Scientist: The target is the lasso peptide biosynthesis B2 protein from Alphaproteobacteria, possibly just one domain of it.

Target sequence: MRASQVLEMLPFRWHLWIVARYLPVLAKRSPLKRLLDFATPARTVPAYEALSAEVILQAVTEVTARPLRMRGRRCLREGLLAFRFLSLAGYRPVLHFGLLPDTARSDHPRAHCWVDLDGRTVLNPATVRTVELFSYNGQGVGSAPEGLRFEDADA

Starting minibinder sequence: QEEEEELSEEEFELMDEFFKENPEGRKIGYAMAQAIFMDGDTSMRKEFKKLRELFLEKIKEREREEEEQ

Predicted structure:
Amino acid sequence: MRASQVLEMLPFRWHLWIVARYLPVLAKRSPLKRLLDFATPARTVPAYEALSAEVILQAVTEVTARPLRMRGRRCLREGLLAFRFLSLAGYRPVLHFGLLPDTARSDHPRAHCWVDLDGRTVLNPATVRTVELFSYNGQGVGSAPEGLRFEDADA
Amino acid sequence: QEEEEELSEEEFELMDEFFKENPEGRKIGYAMAQAIFMDGDTSMRKEFKKLRELFLEKIKEREREEEEQ
Repeated sequence: MRASQVLEMLPFRWHLWIVARYLPVLAKRSPLKRLLDFATPARTVPAYEALSAEVILQAVTEVTARPLRMRGRRCLREGLLAFRFLSLAGYRPVLHFGLLPDTARSDHPRAHCWVDLDGRTVLNPATVRTVELFSYNGQGVGSAPEGLRFEDADA
Repeated sequence: QEEEEELSEEEFELMDEFFKENPEGRKIGYAMAQAIFMDGDTSMRKEFKKLRELFLEKIKEREREEEEQ
């Protein structure tokens, strides 16, 4: 039985608490592709389908209130957690990555990560318009607006 | 002294289109997100400069195509 299947047998709050602590460790040693794969469940968890998106998002913000091991990457951590648990509950979130336009000409560019449900931003809304770098829906190759296949990313 | 220049509305739209609609642009957008978010990339500035050059080349191609129509 894979570790992901064991986690999916747990109550929502336990599962979220564990993953929130695990993600910073994974991020330290893995490329972005591995994080996206981890955040993309193979199936829903029936026990989580009764949870509203609001309850899930509130829980995510609560477990990430402390900037533990992912200092400076809080929006990525929150986005990955929200993407995973909204997906497990049967929602179809989209994870977005955008470049902050006033850093586009800088040698030190900055980016932002946010989550949409049904075309509405539900987590980490940007305070300024961003240049979208890519979006990720986790449900298949070539989904709009995603054109990127991850087979070119090395591990 | 370095100048900080905001993107013009035209530049913003072209950059946004490049990453959204061009398959190569989507690969570059992913690489930029990885460079920004995943620590330890000492070549991040070099990679970003390469991506800016590709973006500028795409703008020139678009302008040439528009003149030929």

Colleague: All the structures and binding effects we discuss are computed predictions, with nothing measured.

Scientist: What does F48->E do in the binder's third helix?

Colleague: The mutant ranks worse than the starting design. The F48 ring rests against target P109, whereas glutamate hardly reaches it. Proline offers a nonpolar surface, which probably suits a ring better than a charged carboxylate.

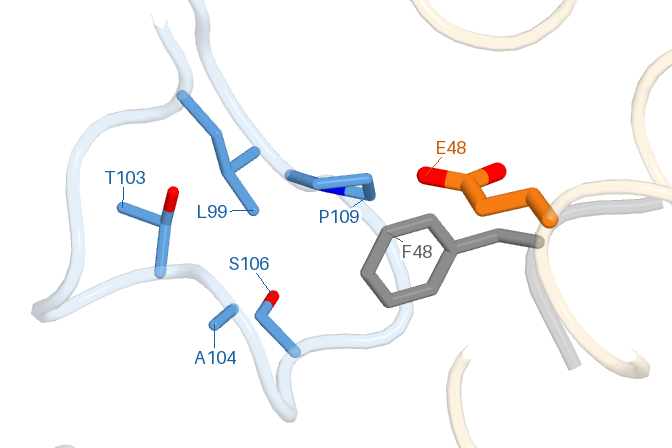
F48->E near target A104 and P109, with the old side chain gray, the new one orange and target residues blue. Only one of the repeated predictions is pictured each time, with dashes for its possible hydrogen bonds; a bond that most other predictions lack is treated as absent in the text.

Scientist: How about E11->W with F19->Y, both in the first helix?

Colleague: Computed binding goes down. Tryptophan gives up E11's salt bridge to target R105 and finds no lasting partner. Tyrosine keeps F19's contact with target L133 but loses V131, and the binder shifts position. Either substitution could be responsible.

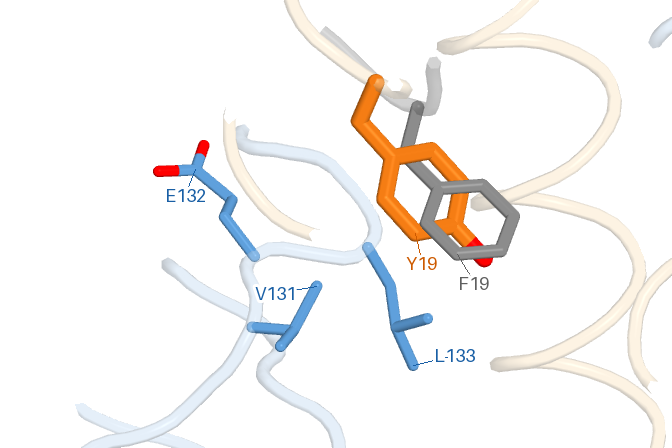
F19->Y beside target V131, E132 and L133.

Scientist: And F12->D in the first helix, with R26->M in the second?

Colleague: That ranks far worse, and the binder can no longer be placed reliably. In the starting design, F12 nestles among target P101, R129, T130 and V131, while R26 hydrogen-bonds to the backbone of target S135. Replacing a well-surrounded ring with a small charged group is plausibly costly, though the two effects can't be separated.

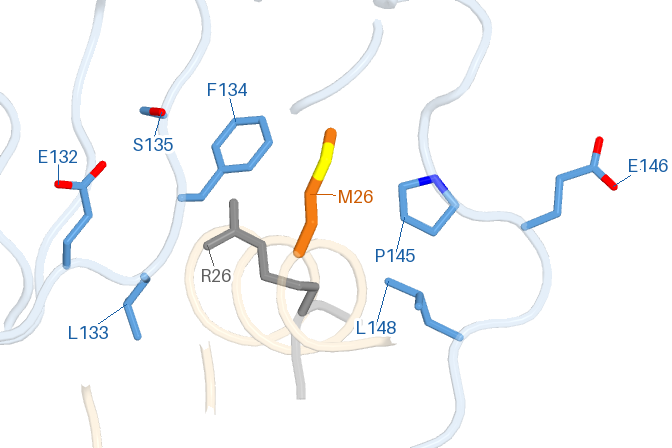
R26->M near target F134, S135 and P145.

Scientist: What if the substitution is F12->Y alone?

Colleague: The ranking holds about level. Tyrosine stays against target R129, T130 and V131, and adds hydrogen bonds to R129 and the T130 backbone. It loses target P101, so the gains and losses may offset each other.

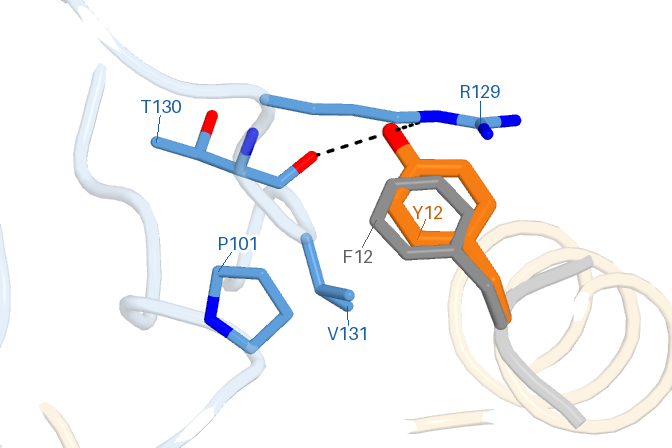
F12->Y among target P101, R129, T130 and V131.

Scientist: What about E9->W in the first helix and M38->F in the second?

Colleague: This mutant is less likely to bind, by the model. E9's salt bridge with target R129 becomes simple contact with a ring. Phenylalanine keeps methionine's contacts with target A27, L32 and L35 but trades P31 for L76. The lost charge pair or the stiffer, bulkier side chain could explain the drop.

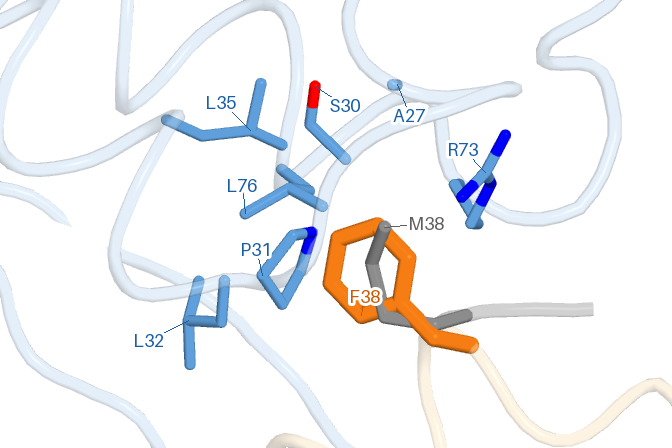
M38->F near target A27, P31, L32, L35 and L76.

Scientist: How does E9->D fare?

Colleague: Computed binding is essentially unchanged. Aspartate is shorter but still forms the salt bridge with target R129, so either acid seems to serve.

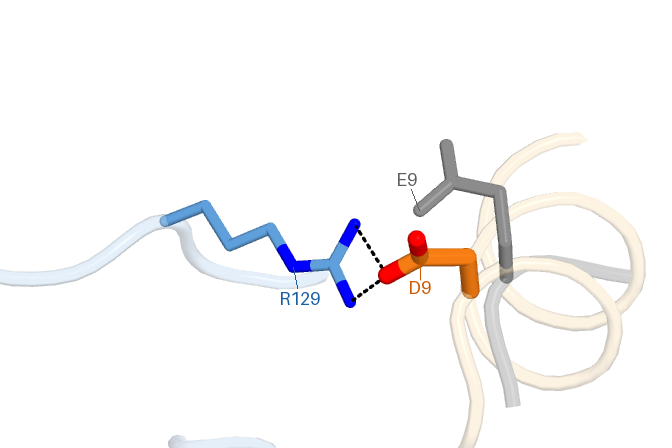
E9->D beside target R129.

Scientist: And M32->F, in the binder's second helix?

Colleague: It ranks about the same, with both hydrophobic side chains leaning on target L133. Binder R26 loses its hydrogen bond to target S135, as it does with F12->Y and E9->D, so that bond looks dispensable. The starting design is still the best design so far.

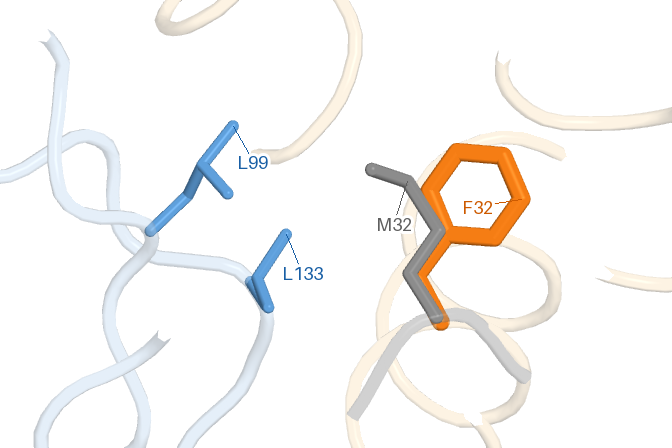
M32->F near target L99 and L133.

Scientist: What happens with L7->V, in the loop before the first helix, plus M38->L?

Colleague: Computed binding goes up, making this the best design so far. Valine keeps leucine's contact with target P101 and loses A104, while its backbone now hydrogen-bonds to target D102 and R129. Nearby, binder E5 makes a backbone hydrogen bond with target D102, and binder E4 gains contact with target T103 and a salt bridge to R110. L38 stays against target P31, L32 and L35 but releases A27. A better-seated loop may explain the gain, though neither substitution is tested alone.

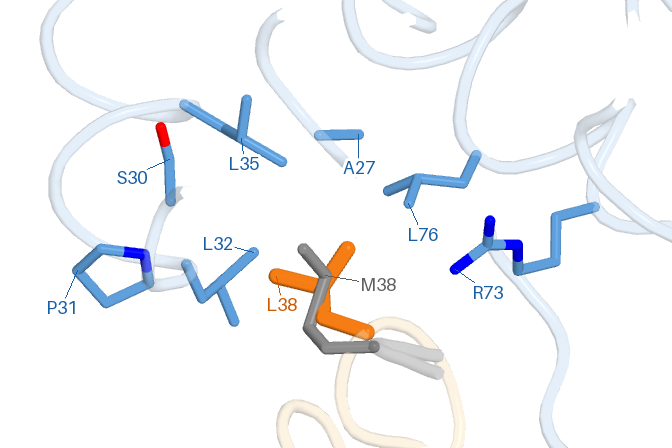
M38->L near target A27, P31, L32 and L35.

Scientist: With those carried forward, what do F48->Y and E63->K do in the third helix?

Colleague: The mutant ranks better and becomes the best design so far. Tyrosine preserves the ring contact with target P109 and adds a hydrogen bond to the backbone of target A104. Position 63 has no persistent target contact as either residue. That points toward the tyrosine, but the charge reversal may contribute too.

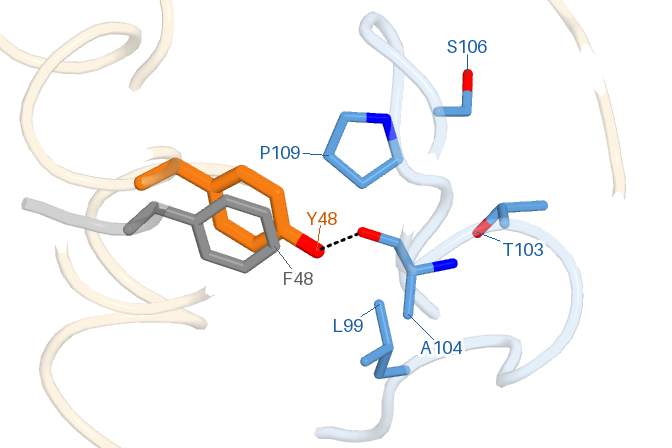
F48->Y near target A104 and P109.

Scientist: On that design, how about F12->Y with K60->E in the third helix?

Colleague: There is little change in rank. Tyrosine keeps all of F12's neighbours and adds a hydrogen bond to the backbone of target T130. K60 has no regular partner, and glutamate only grazes target R105. An extra hydrogen bond again brings no clear predicted benefit.

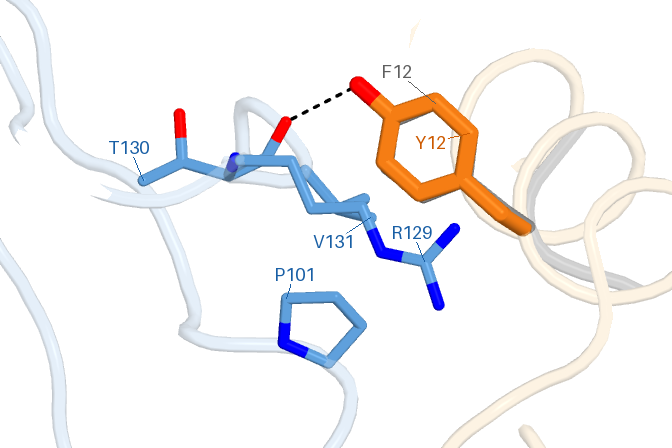
F12->Y beside target P101, R129, T130 and V131.

Scientist: What does E4->Y do in the binder's opening loop?

Colleague: Computed binding stays about where it is. Tyrosine lies against target D102 and T103, as glutamate does, but forfeits the salt bridge with target R110. That charge pair appears optional.

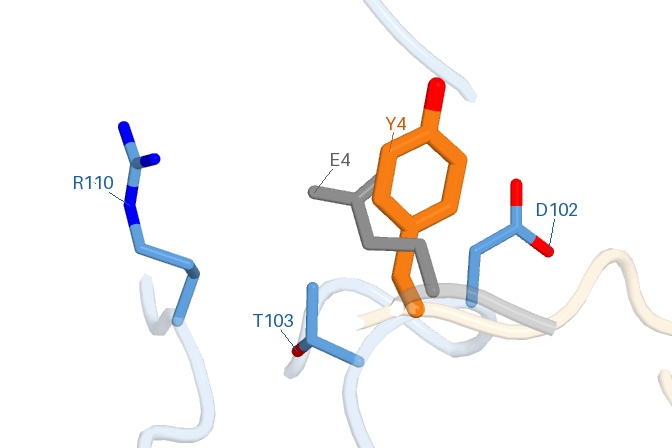
E4->Y near target D102, T103 and R110.

Scientist: And G29->A in the second helix, with K49->R in the third?

Colleague: The mutant is about as likely to bind, by the model. Alanine's methyl group meets target L133, which glycine only brushes. Arginine turns lysine's marginal contact with target D107 into a salt bridge, and binder R52 forms one there too. Binder A33 loses target F97, however, perhaps offsetting those gains.

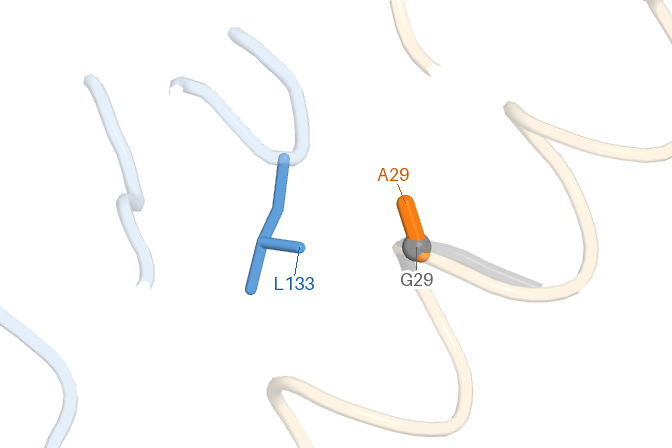
G29->A beside target L133.

Scientist: How does L56->F fare in the third helix?

Colleague: It ranks level with the best design so far. Leucine lies along target R105, and the ring reaches target A104 as well. The site seems to accept the extra bulk without rewarding it.

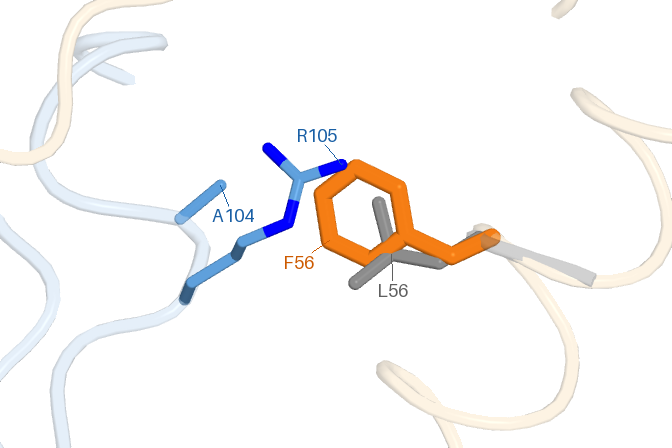
L56->F beside target A104 and R105.

Scientist: What about F19->I together with A33->L in the second helix?

Colleague: Computed binding hardly moves. Isoleucine keeps target L133 but loses V131. Leucine keeps alanine's contact with target F97 and exchanges F134 for L32 and L133. Meanwhile binder F37 loses target C75, H112 and C113, so hydrophobic contact seems mostly to be redistributed.

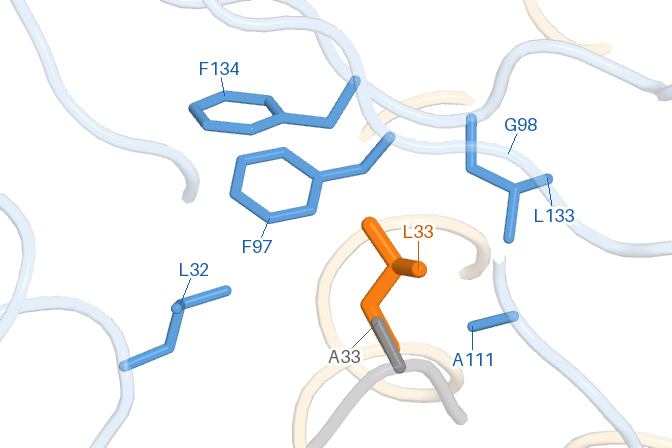
A33->L among target L32, F97, L133 and F134.

Scientist: And E3->D in the loop, with M15->N in the first helix?

Colleague: Computed binding falls sharply. E3's faint contact with target S106 disappears, and asparagine scarcely reaches target V131, which methionine covers. The binder shifts, and its E5 and V7 lose their backbone hydrogen bonds to target D102. I suspect the short, polar asparagine suits that hydrophobic spot poorly, but E3->D can't be excluded.

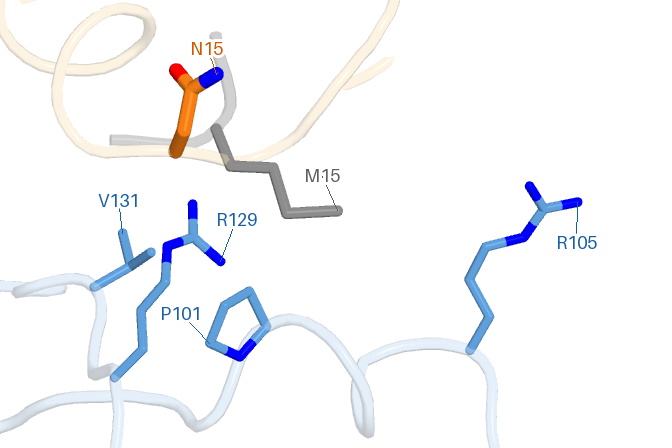
M15->N near target P101, R129 and V131.

Scientist: What about E4->Y paired with Y30->F in the second helix?

Colleague: The rank is much the same. Y4 touches target T103 but loses D102 and the R110 salt bridge. F30 retains target L32 and F134, while Y30's hydrogen bond to the target K33 backbone goes, along with contact with L148. New contacts with target K33, L36, A144 and P145 may compensate.

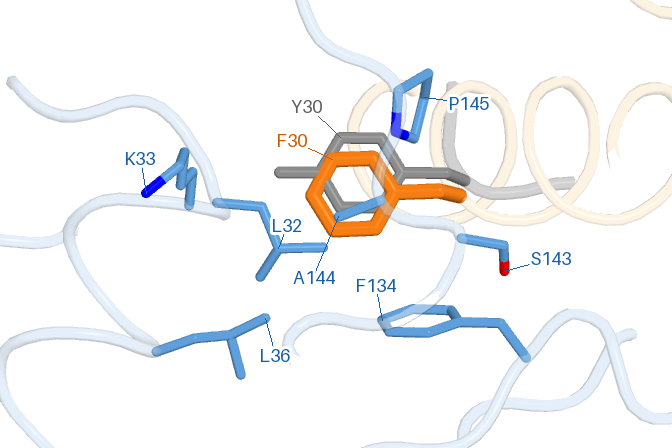
Y30->F near target L32, K33, L36, F134 and P145.

Scientist: What does A33->Y do by itself?

Colleague: The mutant is more likely to bind, by the model, and becomes the best design so far. Alanine touches target F97 and F134, and tyrosine extends this to L32, A111 and L133. Binder F37 moves away from target C75, F97 and A111 toward A27 and L35, and binder R52 gains a hydrogen bond to the target A104 backbone. The ring probably fills this hydrophobic patch more fully than alanine or leucine.

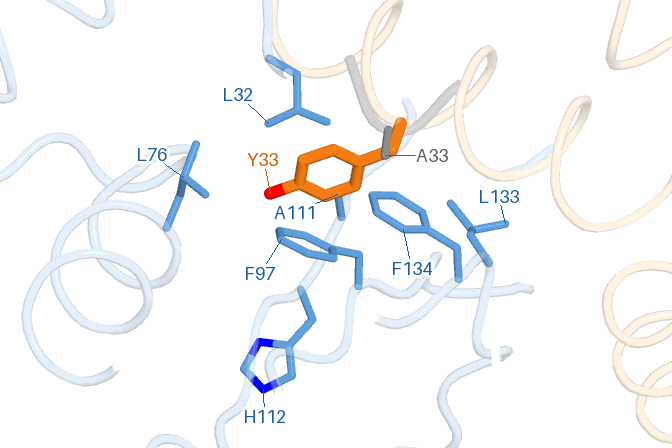
A33->Y among target L32, F97, A111, L133 and F134.

Scientist: From there, what happens with G29->A and Y33->A?

Colleague: It ranks about the same. A29 meets target L133, while A33 retains only F134 of the tyrosine's partners. Binder F37 regains target C75 and leaves A27 and L35. The contacts don't fully explain why losing the ring costs so little, though A29 may partly compensate. The design with G29 and Y33 stays.

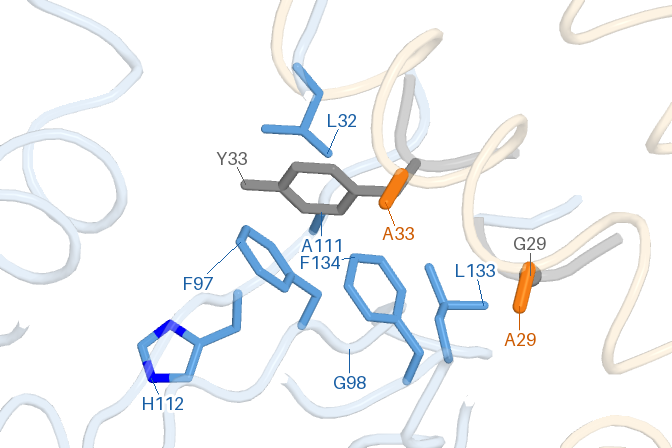
Y33->A and G29->A near target L32, F97, L133 and F134.

Scientist: And G29->A with Y30->F?

Colleague: This ranks far worse, with no dependable placement on the target. Before the substitutions, G29 skims target L133 and F134, while Y30 contacts target L32, F134 and F150 and hydrogen-bonds to the K33 backbone. Each substitution appears in tolerated mutants, but those have alanine at binder position 33. Together beside Y33 they may crowd the interface, although that is only an inference.

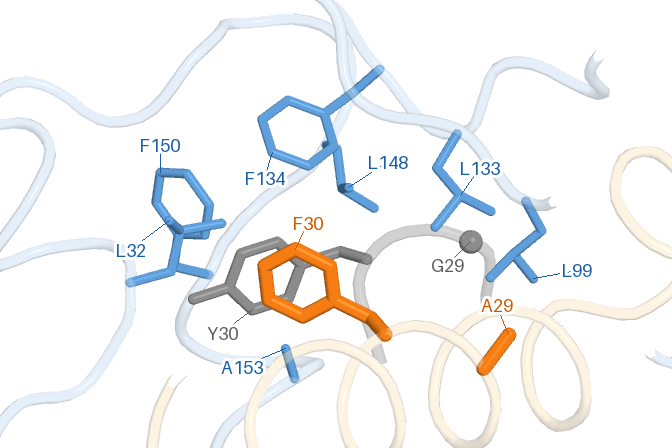
Y30->F and G29->A near target L32, L133, F134 and F150.

Scientist: Which design is best overall?

Colleague: The one carrying L7->V, M38->L, F48->Y, E63->K and A33->Y. It ranks far better than the start, and its predicted interface is confident.

Final sequence: QEEEEEVSEEEFELMDEFFKENPEGRKIGYAMYQAIFLDGDTSMRKEYKKLRELFLEKIKERKREEEEQ

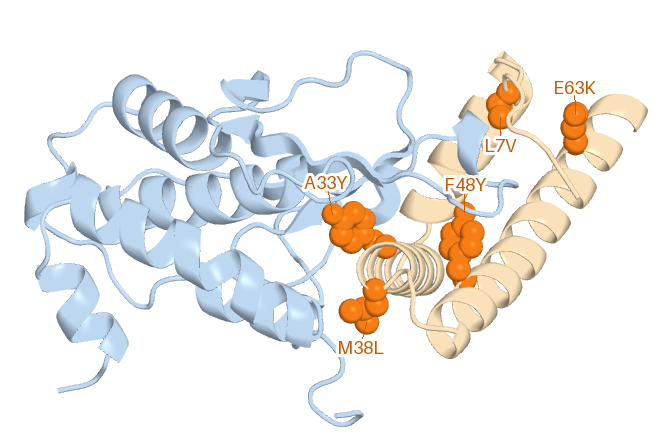
The final complex, with the target pale blue, the binder pale orange and side chains that differ from the start as orange spheres.

Scientist: So what does this target want from a binder?

Colleague: The predictions favor hydrophobic coverage supported by hydrogen bonds to the target's backbone. In the first helix, that means an aromatic ring at position 12 by target P101 and R129, and nonpolar side chains at 15 and 19 by target V131 and L133. Acids at binder 9 and 11 pair with target R129 and R105, and binder V7 sits in a loop held against target D102.

In the second helix, binder Y30, Y33 and F37 cover the patch around target L32, L76, F97 and F134. Tyrosine is favored at 33 with glycine at 29, though alanine at both does about as well. In the third, the predictions favor a ring at 48 against target P109, with binder Y48 and R52 hydrogen-bonding to the backbone around target A104.

They argue against glutamate at binder 48, and against combining A29 and F30 with Y33. Small polar residues at 12 or 15 and tryptophan in place of the acids at 9 or 11 also look risky, though that evidence comes from paired substitutions. Larger rings at binder 4, 32 or 56 bring no clear predicted gain.